Point mutations in a nanobody directed against Gp90

The nanobody covered a surface of Gp90 assembled from helices, strands and loops, where a hydrophobic patch lay among acidic side chains. All structures were computed, and every statement about binding is a prediction drawn from the modelled interface, not a measurement.

Target sequence: MRKIESKMCAAIQANIDWQSGNTSVHFDPETGVSVVRLHGNKIAEVSDNDMTIFDGGWQSVTTKSRLNALCDYFCIAGEGVFQKNYKWFVRKFVAESSITGKVYNVEDFTNGYIFA

Starting nanobody: QVQLVESGGGLVQAGGSLRLSCAASGRTSSRLLMGWFRRAPGKEREFVATINWKLGRTFYTDSVKGRFTISRDHAKNTVSLQMNSLRPEDTAVYYCAASTSASGYDYPNEFAYWGQGTRVTVSA

Modelled complex:
Amino acid sequence: MRKIESKMCAAIQANIDWQSGNTSVHFDPETGVSVVRLHGNKIAEVSDNDMTIFDGGWQSVTTKSRLNALCDYFCIAGEGVFQKNYKWFVRKFVAESSITGKVYNVEDFTNGYIFA
Amino acid sequence: QVQLVESGGGLVQAGGSLRLSCAASGRTSSRLLMGWFRRAPGKEREFVATINWKLGRTFYTDSVKGRFTISRDHAKNTVSLQMNSLRPEDTAVYYCAASTSASGYDYPNEFAYWGQGTRVTVSA
Repeated sequence: MRKIESKMCAAIQANIDWQSGNTSVHFDPETGVSVVRLHGNKIAEVSDNDMTIFDGGWQSVTTKSRLNALCDYFCIAGEGVFQKNYKWFVRKFVAESSITGKVYNVEDFTNGYIFA
Repeated sequence: QVQLVESGGGLVQAGGSLRLSCAASGRTSSRLLMGWFRRAPGKEREFVATINWKLGRTFYTDSVKGRFTISRDHAKNTVSLQMNSLRPEDTAVYYCAASTSASGYDYPNEFAYWGQGTRVTVSA
């Protein structure tokens, strides 16, 4: 996890505003939601119940890195965003198998995808 | 640093209920995942239930699903375990635990902080 991404995640966990370079976190105390922006574009909303992800208008390597840092920090191991054949996909944990370990579903990425 | 103090243990008959509470203090960055493990006499510590502190996602060992409910209260800095339909096999010392990582939910070696434990005894 990159240093900027660790600080981003720590700010979300602490419910505080934070900014460094191209990345910002804004915590709204009325809703309890932290909004993450990259280059001023929303890429995530993190609440006390779920995390909603967005590509910010551009599916860049940096956007994917930020989203995967959020997943590494707040989600189960293996959950995240990946690219195959120029398309983004989401991997979400489903169940534990005694034979294969953790089982995941893979879905097309869509803006507003929810980890809950 | 995180300090954890359990309460709510006791003696109860099978079929009864208990509510465990864990008061947490210290840095929130050290409490990404919180939950309960238990140790029966002569056995290793086992996963019972955990909750992601920020997102509220919950995980349960199979033997307690449908009977136990984990919850957290941000305002009180507490994690609670409502235990219903208790069985003699639930008899153990119950430990509150906290982790600096949300990625593992059931492995005790990933939890850095532990309470002293509260005893639960379920009589037949």

Residues are numbered sequentially along each chain, not by an antibody scheme. In the starting model, the binder's CDR2 loop lay against target Phe74, Ile76 and neighbouring acidic residues. CDR1 met target Gln13 and Tyr73, while CDR3 reached Phe74, Ala77 and Glu96. Each mutant was made from, and compared with, the working design, meaning the best sequence up to that point.

(1) Lysine in place of Arg57, in CDR2, was predicted to weaken binding. The arginine had formed a salt bridge with target Glu79 and rested against Ile76 and Ala116. The mutant could not be placed reliably on the target. Because lysine kept the positive charge, arginine's longer reach or flat guanidinium group may have mattered.

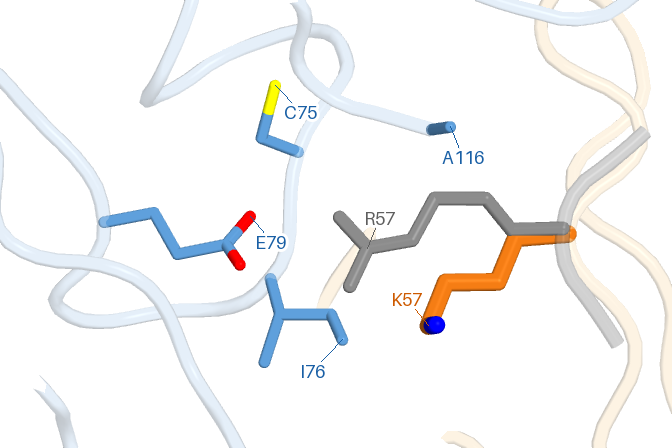
Lysine in place of binder Arg57 near target Ile76, Glu79 and Ala116, with the old side chain gray, the new one orange and target residues blue. Dashes in these pictures mark polar contacts in a single prediction; some don't hold up in repeat predictions, and the text doesn't count them.

(2) Arginine in place of Tyr105, in CDR3, was expected to hurt. The tyrosine had made a hydrogen bond to target Glu96. Although arginine can in principle pair with glutamate, no dependable model of the complex emerged to support such a pairing.

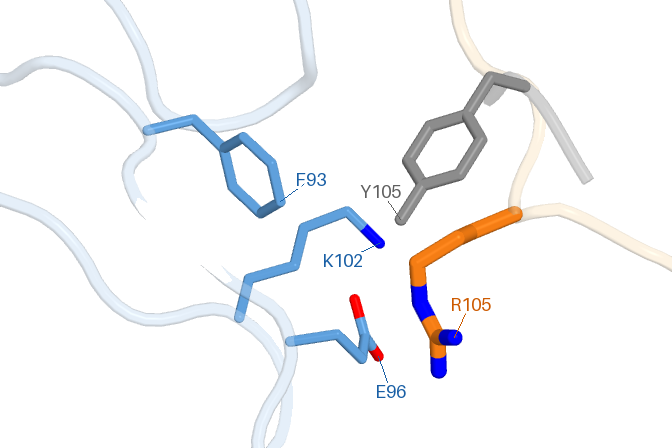
Arginine in place of binder Tyr105, overlaid on the earlier pose beside target Phe93, Glu96 and Lys102.

(3) Alanine in place of Gly56, in CDR2, was predicted to be harmful. The glycine had only grazed target Asp48, and the mutant's position was uncertain, so contacts did not explain the result. Glycine may have allowed a loop conformation that alanine disfavours.

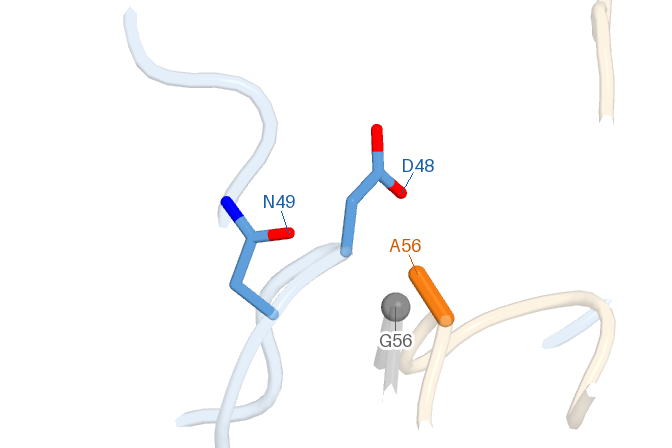
Alanine in place of binder Gly56, with target Asp48 and Asn49.

(4) With arginine in place of Lys54, in CDR2, binding was predicted to weaken. The lysine had lain against target Val46 and Phe74, hydrogen-bonded to Asn15 and formed a salt bridge with Asp48. The mutant gave no trustworthy pose, but the bulkier arginine tip plausibly suited this arrangement less well.

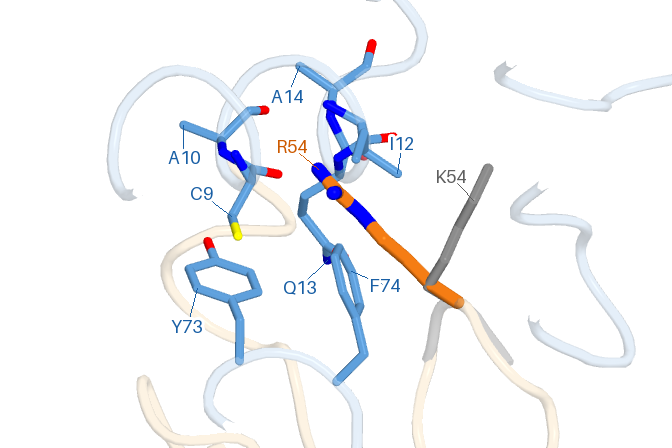
Arginine in place of binder Lys54, overlaid on the earlier pose near target Ile12, Gln13, Tyr73 and Phe74.

(5) Tryptophan in place of Leu32, in CDR1, was expected to hurt binding. Leucine had sat against target Gln13 and Tyr73, whereas the contacts of tryptophan could not be established. Both side chains are hydrophobic, so the size and rigidity of the indole ring were the likelier difficulty.

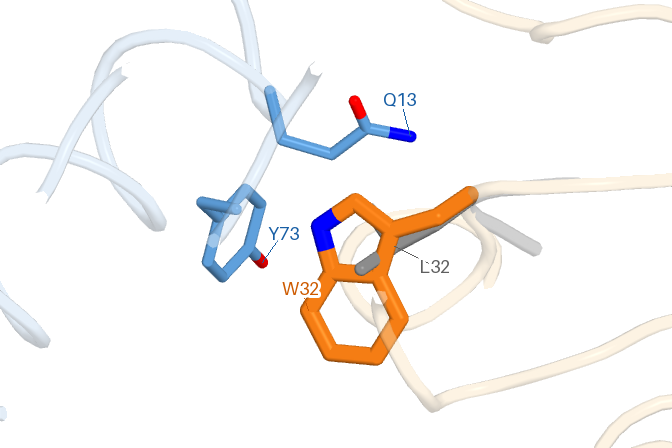
Tryptophan in place of binder Leu32, superimposed on the earlier pose with target Gln13 and Tyr73.

(6) Serine in place of Lys54 was predicted to be harmful. The mutant had no well-defined binding position. Serine is uncharged and short, so it could not replace the salt bridge to target Asp48 and probably could not reach Val46 and Phe74 as the lysine's hydrocarbon stem had.

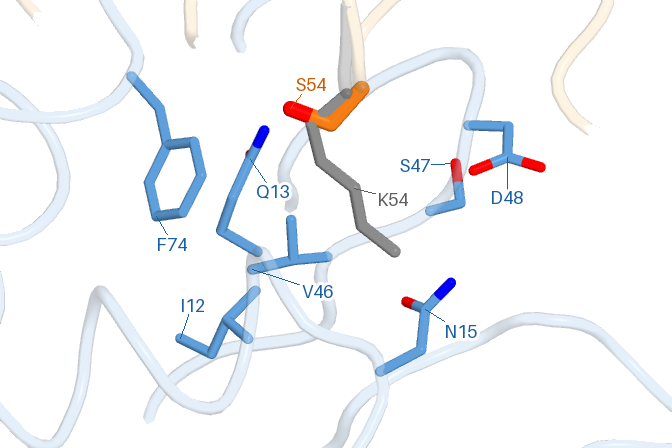
Serine in place of binder Lys54, overlaid on the earlier pose near target Asn15, Val46, Asp48 and Phe74.

(7) Tyrosine in place of Phe59, in CDR2, was predicted to weaken binding. The phenyl ring had leaned on target Ile76, and the mutant complex was too uncertain to interpret. The added hydroxyl may have been poorly accommodated beside a nonpolar partner. The starting sequence remained the working design.

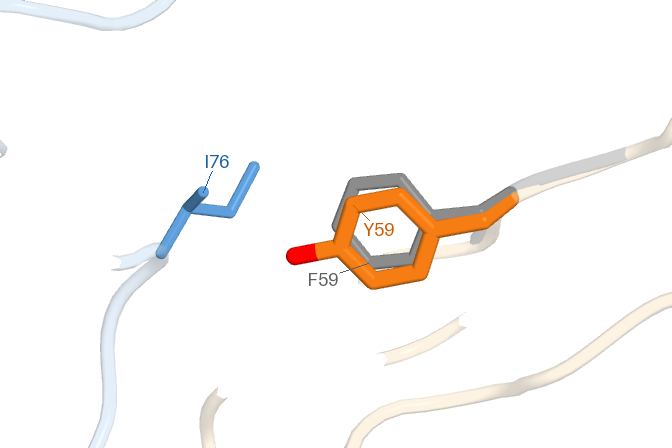
Tyrosine in place of binder Phe59, superimposed on the earlier pose beside target Ile76.

(8) Arginine in place of Ser103, in CDR3, was predicted to strengthen binding greatly. Like serine, it touched target Ala77 and shared a backbone-to-backbone hydrogen bond with it, but it also formed a salt bridge with Asp72. Elsewhere, the backbone of binder Ser29 gained a hydrogen bond to target Gln13, binder Phe59 met target Phe93, and binder Tyr105 met target Lys102. The new charge pair probably helped to seat the wider interface. This mutant became the working design.

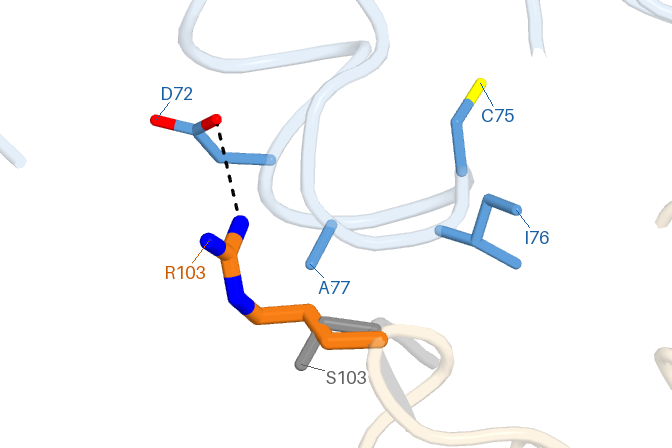
Arginine in place of binder Ser103, with target Asp72, Cys75, Ile76 and Ala77.

(9) Tyrosine in place of Gly104, in CDR3, was predicted to be helpful. Glycine had made no lasting contact with the target, whereas tyrosine settled against target Ala77. The ring probably buried more nonpolar surface, and replacing glycine may also have steadied the loop. The mutation was carried forward with Arg103.

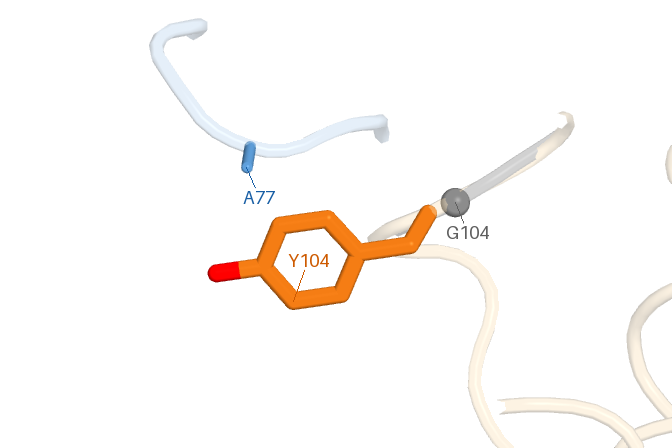
Tyrosine in place of binder Gly104, beside target Ala77.

(10) Serine in place of Arg103, a return to the starting residue, was expected to hurt. The packing and backbone hydrogen bond with target Ala77 survived, but the salt bridge to Asp72 disappeared. This suggested that the charge pair still contributed when binder Tyr104 was present, and Arg103 was retained.

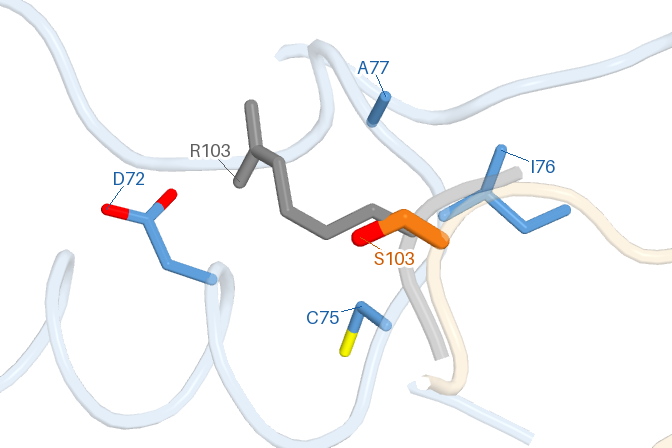
Serine in place of binder Arg103, with target Asp72, Cys75, Ile76 and Ala77.

(11) Proline in place of Ala102, in CDR3, was predicted to be very harmful. Alanine had touched target Phe74, and proline touched Tyr73 and Cys75 as well, so lost packing did not account for the result. The proline ring may have crowded the site or constrained the backbone next to binder Arg103.

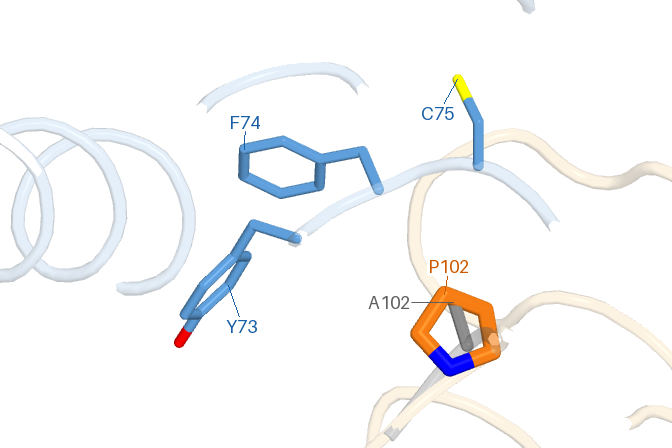
Proline in place of binder Ala102, with target Tyr73, Phe74 and Cys75.

(12) With isoleucine in place of Arg57, binding was predicted to weaken sharply. In the working design, the arginine paired with target Glu79 and lay against Ala116. No reliable pose was obtained for the mutant, but a short, branched, uncharged side chain could not have kept that salt bridge. Together with mutant 1, this pointed to a need for both the charge and the shape of arginine.

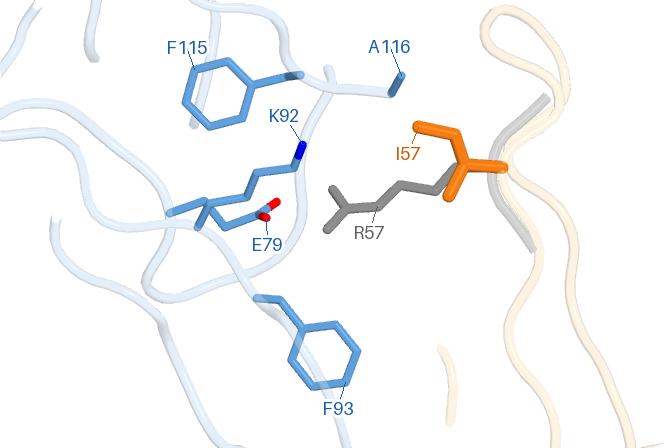
Isoleucine in place of binder Arg57, overlaid on the earlier pose near target Glu79, Phe93, Phe115 and Ala116.

(13) Alanine in place of Tyr105 was expected to hurt severely. By this stage the tyrosine nestled against target Ile76, Phe93 and Lys102 while hydrogen-bonding to Glu96. The mutant's placement was unresolved. A methyl group offers no hydrogen bond and presumably left much of that surface uncovered.

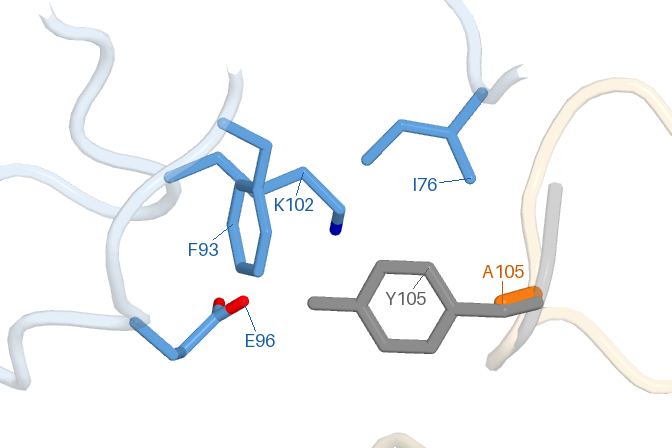
Alanine in place of binder Tyr105, superimposed on the earlier pose with target Ile76, Phe93, Glu96 and Lys102.

(14) Asparagine in place of Ala102 was predicted to weaken binding greatly. It exchanged alanine's packing against target Phe74 for a hydrogen bond to the backbone of Tyr73. The new bond apparently did not repay the cost of fitting a larger, polar group into a nonpolar contact.

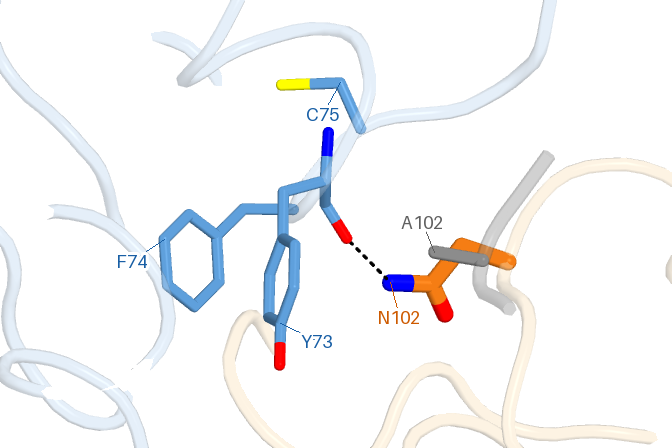
Asparagine in place of binder Ala102, with target Tyr73, Phe74 and Cys75.

(15) Aspartate in place of Leu55, in CDR2, was predicted to be highly harmful. Leucine had fitted against target Asp50, Met51 and Phe74, and the mutant could not be positioned with confidence. A carboxylate would be a poor partner for the methionine and phenylalanine, and the target's Asp48 and Asp50 may also have repelled it.

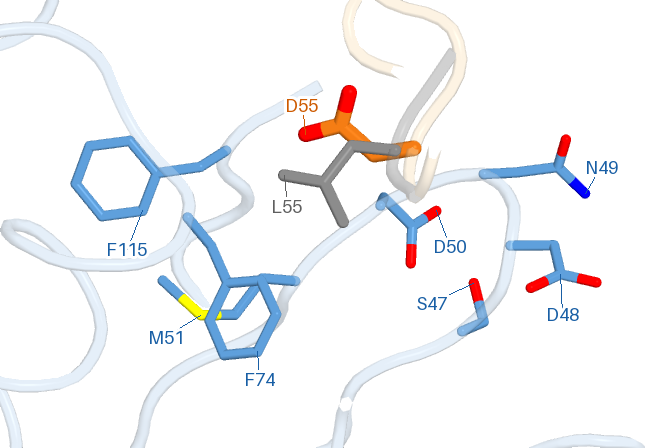
Aspartate in place of binder Leu55, overlaid on the earlier pose near target Asp48, Asp50, Met51 and Phe74.

(16) Leucine in place of Ala102 was expected to hurt a great deal. It still touched target Phe74, but binder Phe59 lost contact with target Phe93, binder Tyr104 left target Ala77, and the salt bridge from binder Asp106 to target Lys102 broke. The extra bulk probably displaced neighbouring parts of the interface. Proline, asparagine and leucine differ in chemistry but are all larger than alanine, which suggested a size limit here.

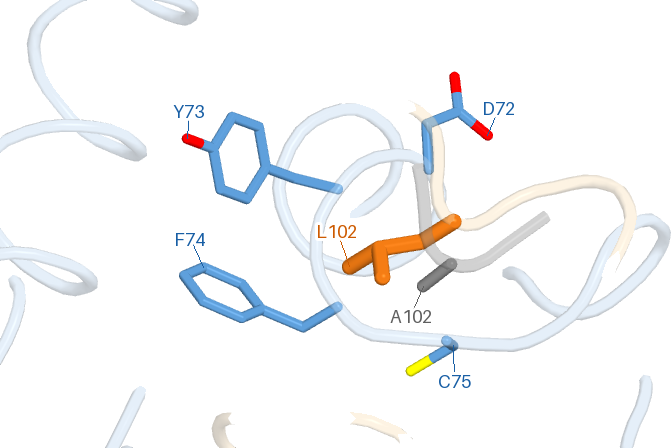
Leucine in place of binder Ala102, with target Asp72, Tyr73, Phe74 and Cys75.

(17) Isoleucine in place of Arg31, in CDR1, was predicted to strengthen binding. Arginine had only brushed target Gln13, whereas the isoleucine formed a hydrogen bond to it through its backbone. Since the side chain did not make this bond, its effect was probably indirect, perhaps through a better-placed loop. The mutation joined Arg103 and Tyr104 in the working design.

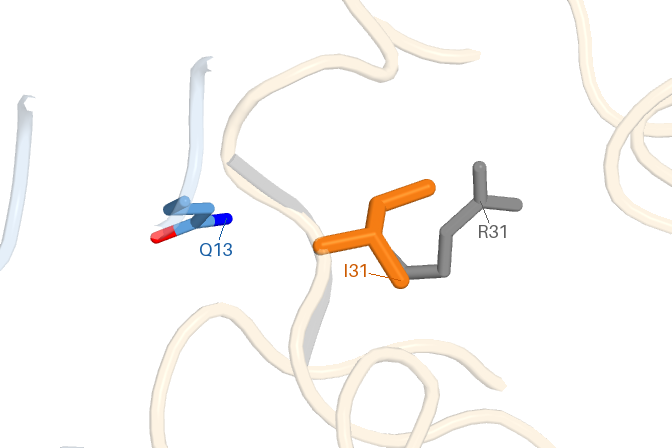
Isoleucine in place of binder Arg31, beside target Gln13.

(18) Aspartate in place of Tyr105 was predicted to be very harmful. Modelling gave no credible arrangement for the mutant. The change removed the ring that had covered target Ile76, Phe93 and Lys102, and probably brought a negative charge near the former hydrogen-bond partner, Glu96. Basic, small and acidic replacements had thus all fared worse than tyrosine.

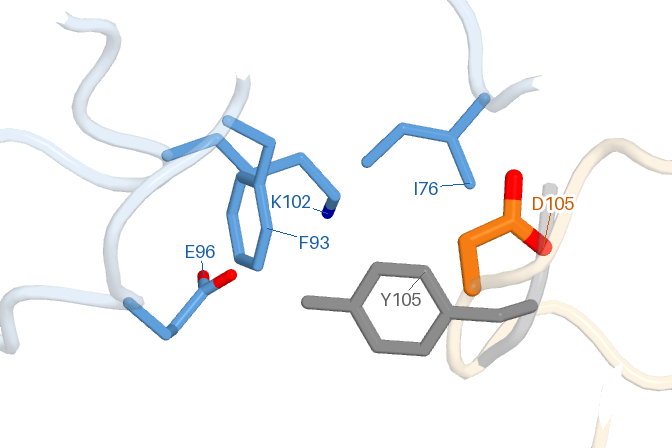
Aspartate in place of binder Tyr105, overlaid on the earlier pose with target Ile76, Phe93, Glu96 and Lys102.

(19) Arginine in place of Lys54, now made in the updated working design, was predicted to weaken binding greatly. Unlike mutant 4, this one yielded interpretable contacts. Arginine kept the hydrogen bond to target Asn15 and the packing against Val46 and Phe74, but it bonded to the backbone of Ser47 and no longer paired with Asp48. Binder Leu32 also lost contact with target Phe74. Lysine therefore seemed to place its charge where arginine could not.

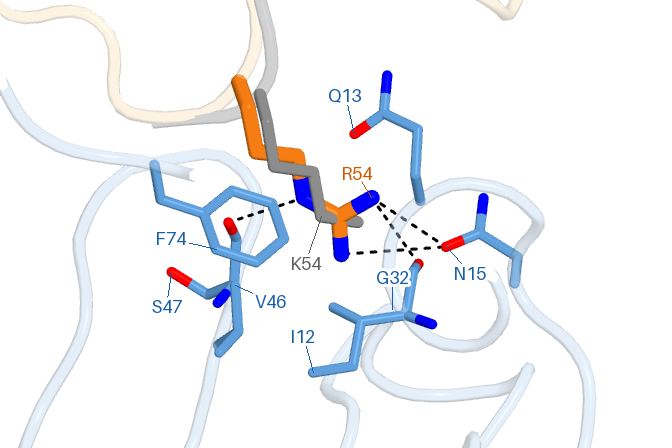
Arginine in place of binder Lys54, with target Asn15, Val46, Ser47 and Phe74.

The best design overall was mutant 17, which carried isoleucine in place of Arg31, arginine in place of Ser103 and tyrosine in place of Gly104. It was predicted to bind far more strongly than the starting nanobody, and its interface was modelled with confidence.

Final nanobody: QVQLVESGGGLVQAGGSLRLSCAASGRTSSILLMGWFRRAPGKEREFVATINWKLGRTFYTDSVKGRFTISRDHAKNTVSLQMNSLRPEDTAVYYCAASTSARYYDYPNEFAYWGQGTRVTVSA

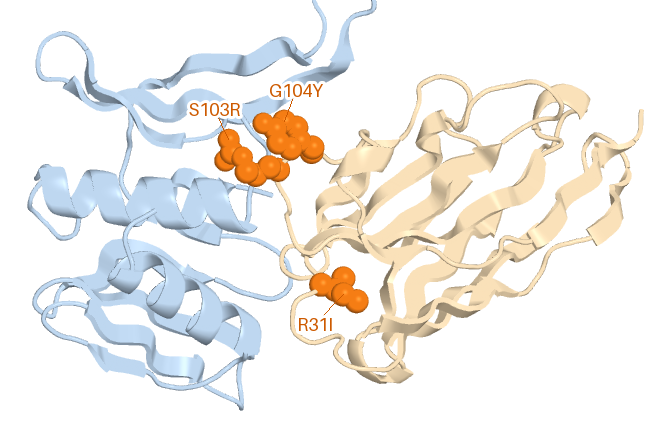
The whole final complex, with Gp90 pale blue, the nanobody pale orange and the side chains of binder Ile31, Arg103 and Tyr104 as orange spheres.

Taken together, the predictions favoured a binder that surrounded target Phe74 with closely fitted side chains. Binder Leu32, Leu55, the stem of Lys54 and the small Ala102 supplied the packing, while Asn52 hydrogen-bonded to the target backbone there. Aromatic residues suited the adjoining surface: binder Phe59 and Tyr105 covered target Ile76 and Phe93, Tyr105 also bonded to target Glu96, and binder Tyr104 covered target Ala77. In CDR1, isoleucine was preferred to arginine at position 31, where the backbone engaged target Gln13.

The target's acidic residues were best matched by particular basic side chains on the binder: lysine at 54 for Asp48, arginine at 57 for Glu79 and arginine at 103 for Asp72, the last giving the largest predicted gain. The predictions argued against interchanging lysine and arginine at binder positions 54 and 57, or removing any of these charges. They also disfavoured added bulk at 32, 56 and 102, a hydroxyl on Phe59, an acidic residue at 55 and loss of the tyrosine at 105.